The target is a UBC core domain-containing protein from a eukaryote.

Target sequence: MSKVPRSFRLLEELEKGEKGMGPESCSYGLADGDDITMTRWNGTILGPPHSNHENRIYSLSIECGPNYPDAPPVLFFISKINLPCVSPKTGQVMPSEFHLLRDWKRSCTMEKILLELRKEMASPSNKRLPQPKEGSTFK

Starting minibinder: MTEEERKKFVFELMYRHAFSAGYIKKLTDDPDKIIRRQKDFIEDVKKNPEKYPKSVLSRAKMLLKVYEEL

Computed backbone of the complex, before any changes:
């Protein structure tokens, strides 16, 4: 079976984000609803319970470039976070430090990335990391 | 992409996005007809914006772009 084009995949992800995402631990959608290229997206992660991230709402920007989904998206946390896979200077989710981006497969989705980032926040090694002031942002 | 695969993907997209509430009275699996209908729909939305929710035009254009890339 031939690979579907980028726009087909992004439209499917857009629909899923609109339909099935009720108030859950993660959500995502287009940054600009009129962006026909579906390039720039916003993501949100609710910090998991029993962690120093608890009750915080993390905003992310997600860019699905021209080679998505053959190439991974680029993600930046807007809300400051202390997490090993996130650059402390820029907020970028560093591909070398995050397995879904390091070992990227075109079957992976923005939803899966956000859920796995939340799982990283809850891991035993990360859940007690000291966190920046709530509400602070990367520049 | 084979012509059979293209027909399948175009039909599935048309069905998923446009098969609400009698919007499509008679289904077709002919991609050329589906594309023509999508272009006609876009023109109707442009001429009658008060008839549709705000986001319909951009979404209809996104769908046409996908059809044309398949």
């Amino acid at each position: 079976m031939s690979k579907v084009p980028r726009s087909f995949r992004l439209l499917e992800e857009l629909e899923k984000g609109e339909k099935g995402m009720g108030p859950e631990s993660c959500s995502y959608g287009l940054a600009d609803g009129d962006d026909i290229t579906m390039t720039r997206w916003n993501g949100t992660i609710l910090g998991p319970p029993h962690s120093n991230h608890e009750n915080r709402i993390y905003s992310l920007s997600i860019e699905c470039g021209p080679n998505y989904p053959d190439a991974p998206p680029v993600l930046f946390f807007i809300s400051k976070i202390n997490l090993p896979c996130v650059s402390p200077k820029t907020g970028q989710v560093m591909p070398s430090e995050f397995h879904l981006l390091r070992d990227w497969k075109r079957s992976c989705t923005m939803e899966k990335i956000l859920l796995e980032l939340r799982k990283e926040m809850a891991s035993p090694s990360n859940k007690r990391l000291p966190q920046p002031k709530e509400g602070s942002t990367f520049k | 992409m084979t012509e059979e695969e293209r027909k399948k993907f175009v039909f599935e997209l048309m069905y998923r996005h446009a098969f609400s509430a009698g919007y499509i009275k008679k289904l077709t699996d002919d991609p050329d007809k589906i594309i023509r209908r999508q272009k006609d729909f876009i023109e109707d939305v442009k001429k009658n914006p008060e008839k549709y929710p705000k986001s319909v035009l951009s979404r209809a254009k996104m769908l046409l772009k996908v059809y044309e890339e398949l």

Every structure and binding effect here comes from computation, not measurement.

## Val66Gln

The first mutant puts glutamine in place of Val66, which sits on the binder's third helix and rests against the target's Ser7 and Phe8. The predicted effect is negative. No reliable pose emerges, but a longer, polar side chain probably suits the face of Phe8 less well than compact, nonpolar valine.

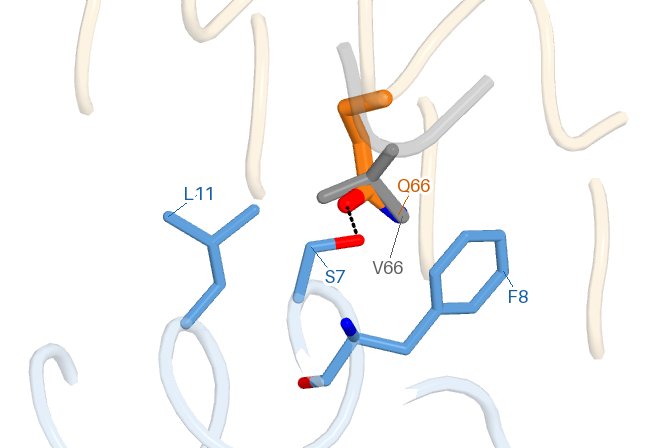
Val66Gln, with the old side chain in gray, the new one in orange and the target's Ser7, Phe8 and Leu11 in blue. Only one of the repeated predictions is pictured each time, with dashes for its possible hydrogen bonds; a bond that most other predictions lack is treated as absent in the text.

## Leu63Met

Leu63, on the same helix, only grazes the target's Leu11. Changing it to methionine has a negative predicted effect and leaves the binder's placement uncertain. So light a contact does little to explain the loss.

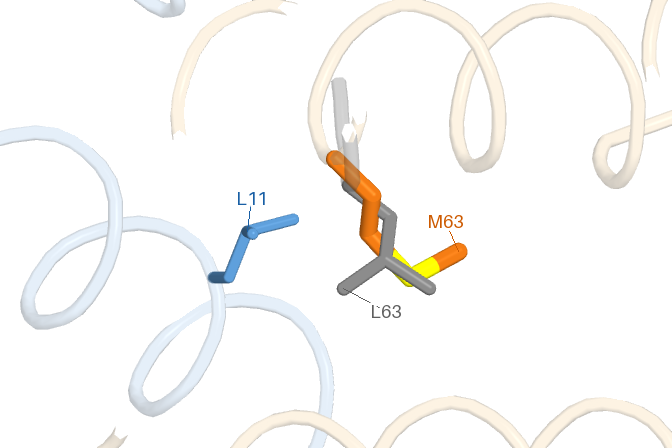
Leu63Met beside the target's Leu11.

## Glu5Val

In the binder's first helix, Glu5 forms a hydrogen bond with the target's Ser2. With valine there, the predicted effect is negative, and the complex cannot be modelled with confidence. Valine's side chain cannot hydrogen bond and is less suited to a helix, and either could matter.

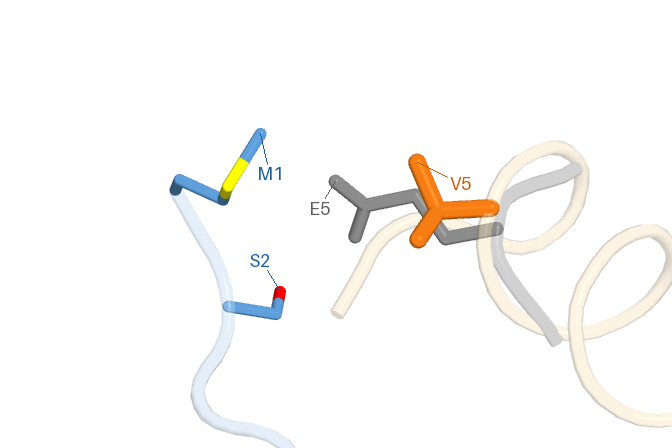
Glu5Val near the target's Met1 and Ser2.

## Arg59Asp

Arg59, on the binder's third helix, lies against the target's Leu14 and forms a salt bridge with its Glu18. Aspartate reverses the charge, and the predicted effect is negative. There is no dependable pose to inspect, but a short acid would give up the salt bridge and might repel Glu18.

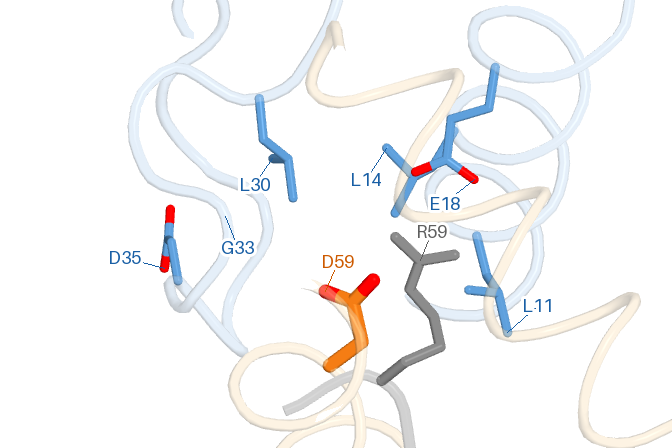
Arg59Asp overlaid on the parent's pose, with target residues including Leu14, Glu18 and Asp35.

## Val66Met

Methionine now replaces the binder's Val66, keeping a nonpolar side chain next to the target's Ser7 and Phe8. Again the effect is predicted to be negative, with no clear binding pose. Since glutamine and methionine both lose to valine, size and shape seem to matter here, beyond hydrophobicity alone.

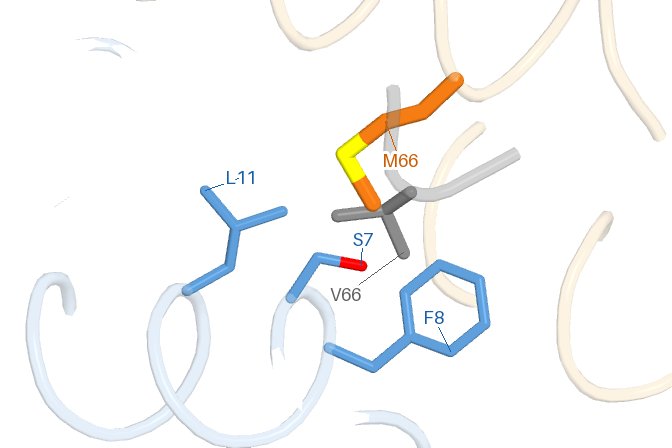
Val66Met with the target's Ser7, Phe8 and Leu11.

## Arg59Glu

This mutant swaps the binder's Arg59, the partner of the target's Leu14 and Glu18, for glutamate. The prediction is a negative effect, and the pose is unresolved. Glutamate reaches one carbon farther than aspartate, but extra length presumably cannot replace a positive charge facing Glu18.

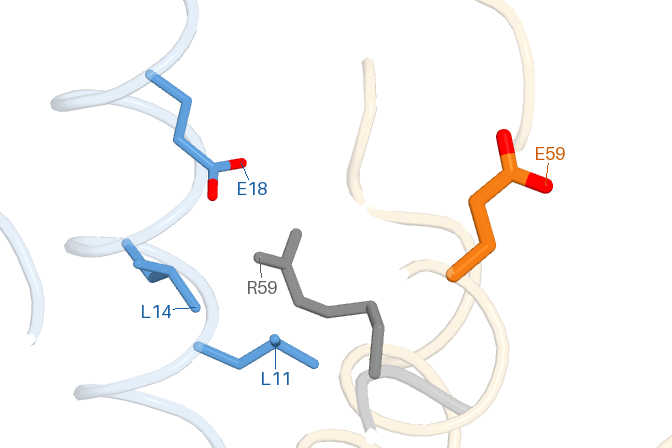
Arg59Glu overlaid on the parent's pose, near the target's Leu11, Leu14 and Glu18.

## Met1Leu

The binder's Met1, in the loop that starts the chain, touches the target's Ser2. Substituting leucine is essentially neutral in the prediction, so the parent keeps methionine. Leucine touches Ser2 as well, which suggests that either nonpolar side chain can supply this contact.

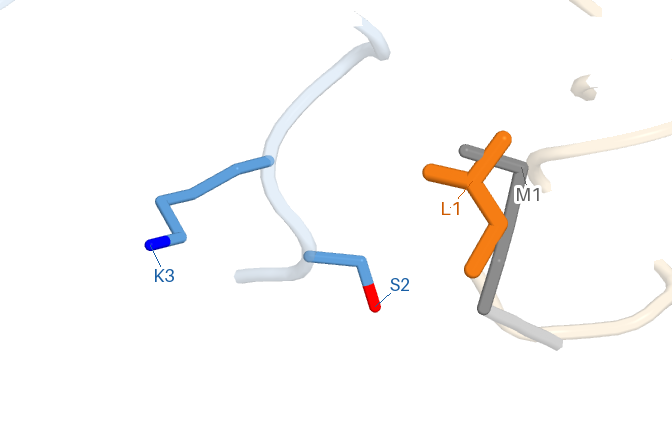
Met1Leu beside the target's Ser2 and Lys3.

## Met62Glu

From the binder's third helix, Met62 nestles against the target's Ile36 and Met38. Mutating it to glutamate gives a negative predicted effect. The mutant has no trustworthy pose, and the likely problem is the cost of pulling a charge out of water and onto a hydrophobic patch.

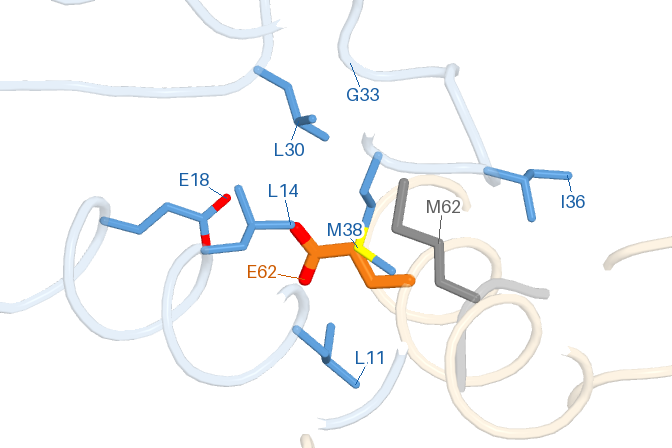
Met62Glu overlaid on the parent's pose, with target residues including Leu14, Ile36 and Met38.

## Val45Ala

Val45 lies on the binder's second helix and makes no lasting contact with the target. Trimming it to alanine has a strongly positive predicted effect, and this mutant becomes the parent.

Ala45 makes no lasting contact either, but the binder shifts on the target. Its Met1 now reaches the target's Phe8, and its Arg6 meets the target's Val4 and Phe8. Meanwhile, binder residues Glu5, Phe9 and Leu13 let go of the target's Ser2, Val4 and Phe8, respectively. Alanine is smaller than valine and more at home in a helix, so it may let the binder settle into a better-fitting shape.

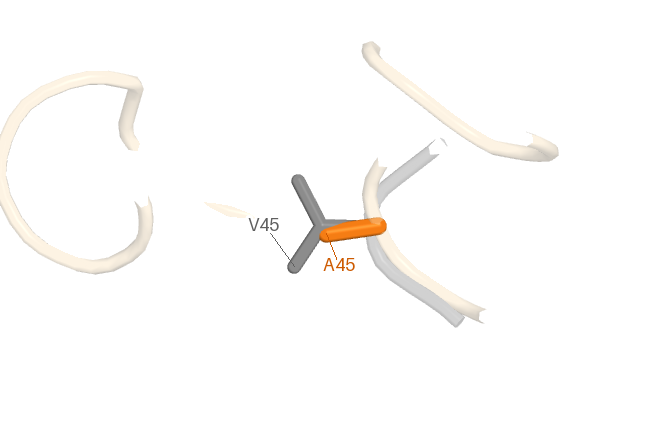
Val45Ala, with the old binder overlaid on the new pose and no target residue near enough to show.

## Leu13Met

In the new parent, Leu13 on the first helix leans on the target's Leu11 and Glu15. The predicted effect of methionine here is negative. Met13 touches the same residues, so the contacts alone do not explain the drop, though branched leucine may fit more snugly than a flexible chain.

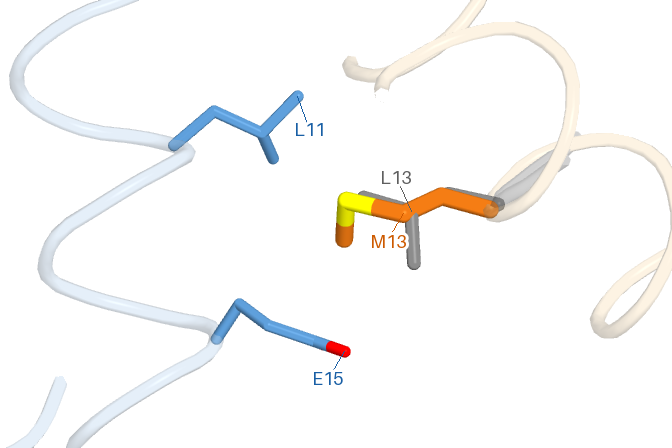
Leu13Met against the target's Leu11 and Glu15.

## Arg6Phe

Arg6, also on the binder's first helix, lies along the target's Val4 and Phe8. When it becomes phenylalanine, the predicted effect is strongly negative, and no convincing pose remains. Although these neighbors are nonpolar, a rigid, bulky ring may not fit where arginine's slender chain does.

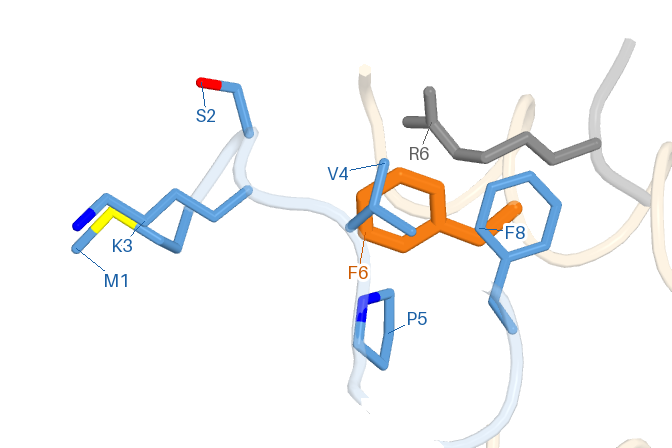
Arg6Phe among target residues including Val4, Pro5 and Phe8.

## Phe9Met

One turn along, the binder's Phe9 spans the target's Phe8, Glu12 and Glu15. Replacing it with methionine is predicted to have a negative effect. Met9 retains only the contact with Phe8, suggesting that it takes a broad ring to cover this stretch of the target's helix.

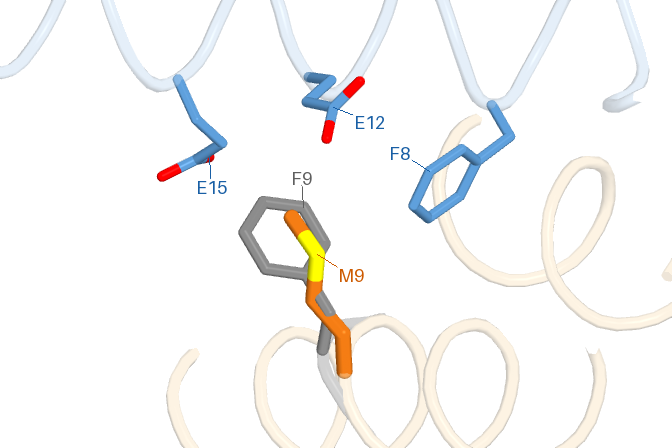
Phe9Met with the target's Phe8, Glu12 and Glu15.

## Arg59His

Histidine takes the place of the binder's Arg59, which still forms its salt bridge with the target's Glu18 in this parent. The result is a large negative predicted effect, without a reliable pose. Histidine is shorter and mostly uncharged at neutral pH, so it probably cannot sustain that pairing.

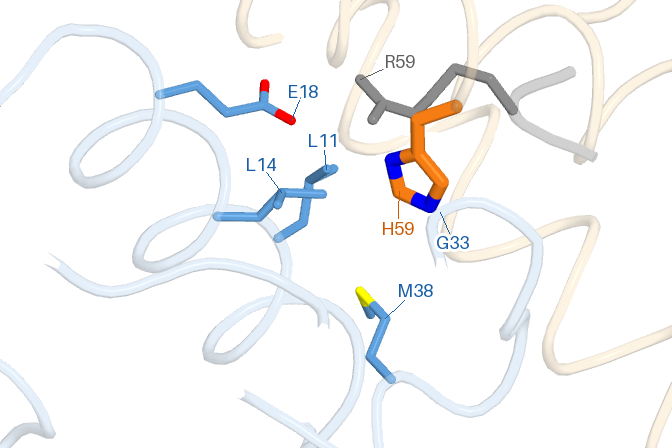
Arg59His near target residues including Leu11, Leu14 and Glu18.

## Leu13His

This mutation brings histidine's polar ring to the spot where the binder's Leu13 meets the target's Leu11 and Glu15. Its predicted effect is strongly negative. His13 forms a hydrogen bond with Glu15 but loses Leu11, which now touches the binder's Phe9 instead of its Val10. The new bond apparently does not repay the loss of leucine's nonpolar packing.

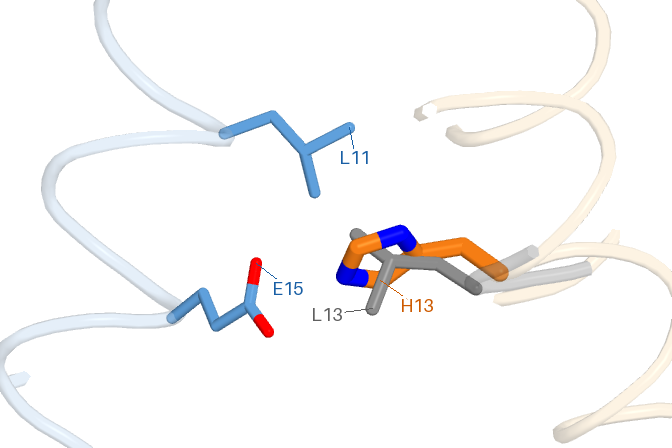
Leu13His beside the target's Leu11 and Glu15.

## Arg59Asn

Asparagine offers a neutral amide where the binder's Arg59 pairs with the target's Glu18. The predicted effect is large and negative, and the pose is uncertain. With aspartate, glutamate, histidine and asparagine all falling short, the shared cause looks like the loss of arginine's reach and positive charge.

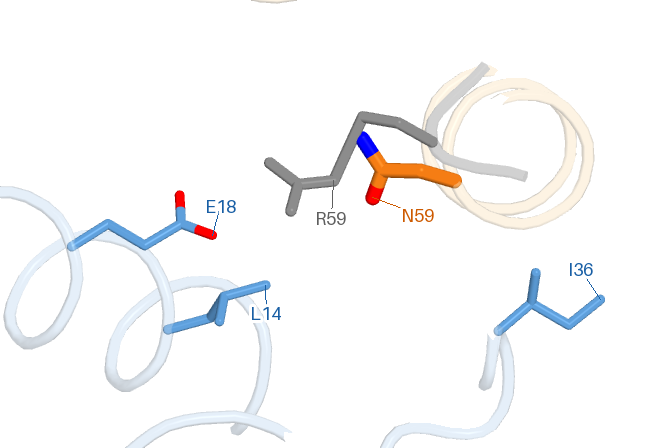
Arg59Asn overlaid on the parent's pose, with the target's Leu14, Glu18 and Ile36.

## Ala18Leu

The binder's Ala18, on the first helix, has no consistent contact with the target. Enlarging it to leucine produces a strongly positive predicted effect. The mutant becomes the parent, carrying Val45Ala with it.

Leu18 does not consistently touch the target either. Elsewhere, the target's Leu11 trades its contact with the binder's Val10 for one with Phe9. That same exchange appears in Leu13His, so it cannot by itself explain the gain. Leucine may instead improve packing within the binder and steady the helix that faces the target.

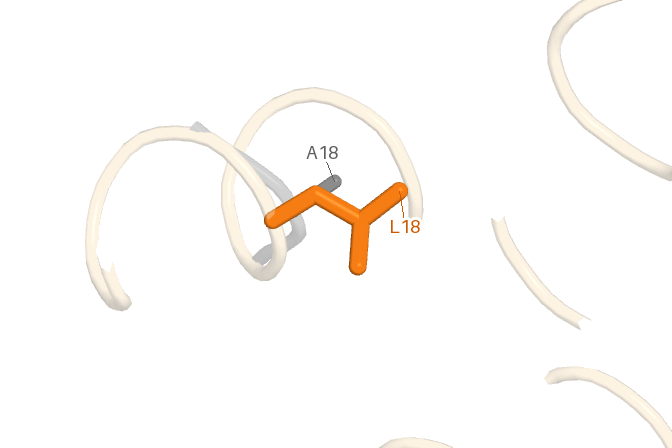
Ala18Leu, with no target residue near enough to show.

## Phe9Asn

The binder's Phe9 now covers the target's Phe8, Leu11, Glu12 and Glu15. For asparagine at this position, the predicted effect is strongly negative. Asn9 holds no stable contact with the target, and the salt bridge to the target's Glu15 passes from the binder's Arg16 to its Arg59. As with methionine, losing the ring's broad surface is the likely cause, and a small polar residue replaces even less of it.

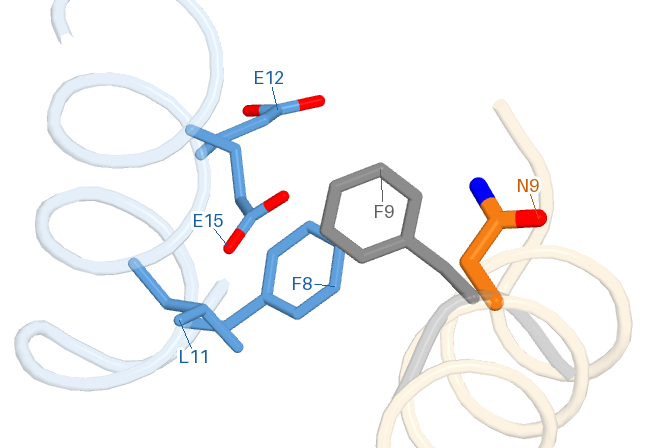
Phe9Asn with the target's Phe8, Leu11, Glu12 and Glu15.

## Arg6Met

Methionine supplies a flexible, uncharged chain where the binder's Arg6 rests on the target's Val4 and Phe8. The predicted effect comes out negative. Met6 keeps both contacts and adds the target's Pro5, so the contacts do not account for the result. Since phenylalanine also loses here, arginine's charge or length may contribute something beyond packing.

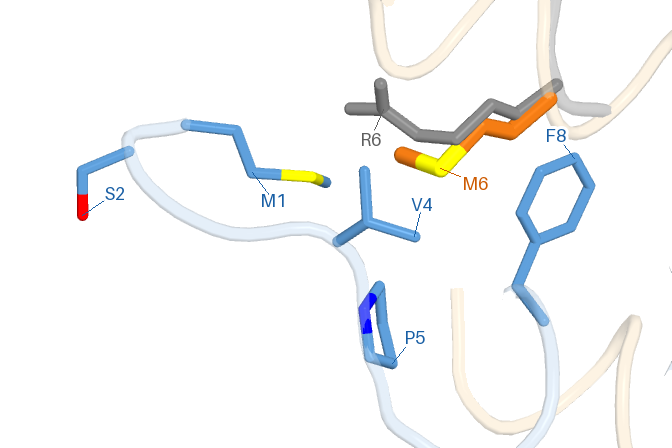
Arg6Met among target residues including Val4, Pro5 and Phe8.

## What this target wants

The best design carries Val45Ala and Ala18Leu, and its predicted binding is far better than that of the starting minibinder.

Final sequence: MTEEERKKFVFELMYRHLFSAGYIKKLTDDPDKIIRRQKDFIEDAKKNPEKYPKSVLSRAKMLLKVYEEL

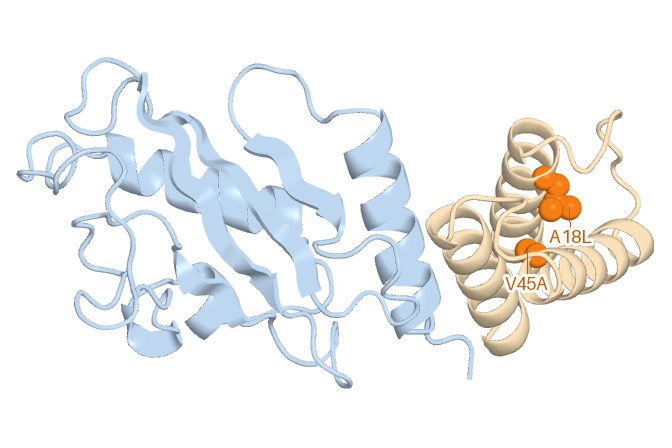
The final complex, with the target in pale blue, the binder in pale orange and the binder's Leu18 and Ala45 side chains as orange spheres.

The predictions favor a nonpolar face laid over the target's Phe8 and Leu11. On the binder's first helix, that means an aromatic ring at position 9 and leucine at 13, with arginine at 6 lying along the target's Val4 and Phe8. On the third helix, it means compact valine at 66, leucine at 63 and methionine at 62, which reaches the target's Leu14, Ile36 and Met38.

Around that face, positive charges meet the target's acids. The binder's Arg59, paired with the target's Glu18, outperforms every replacement tried. The final model also pairs the binder's Arg16 and Lys54 with the target's Glu15 and Asp34, though no mutant tests those positions.

The predictions disfavor polar residues on the nonpolar face and acidic or neutral replacements for Arg59. Even methionine, a seemingly mild substitute, loses at binder positions 6, 9, 13, 63 and 66. Both gains come from positions with no steady target contact, so the favored approach is to keep the interface side chains and adjust the helices that support them.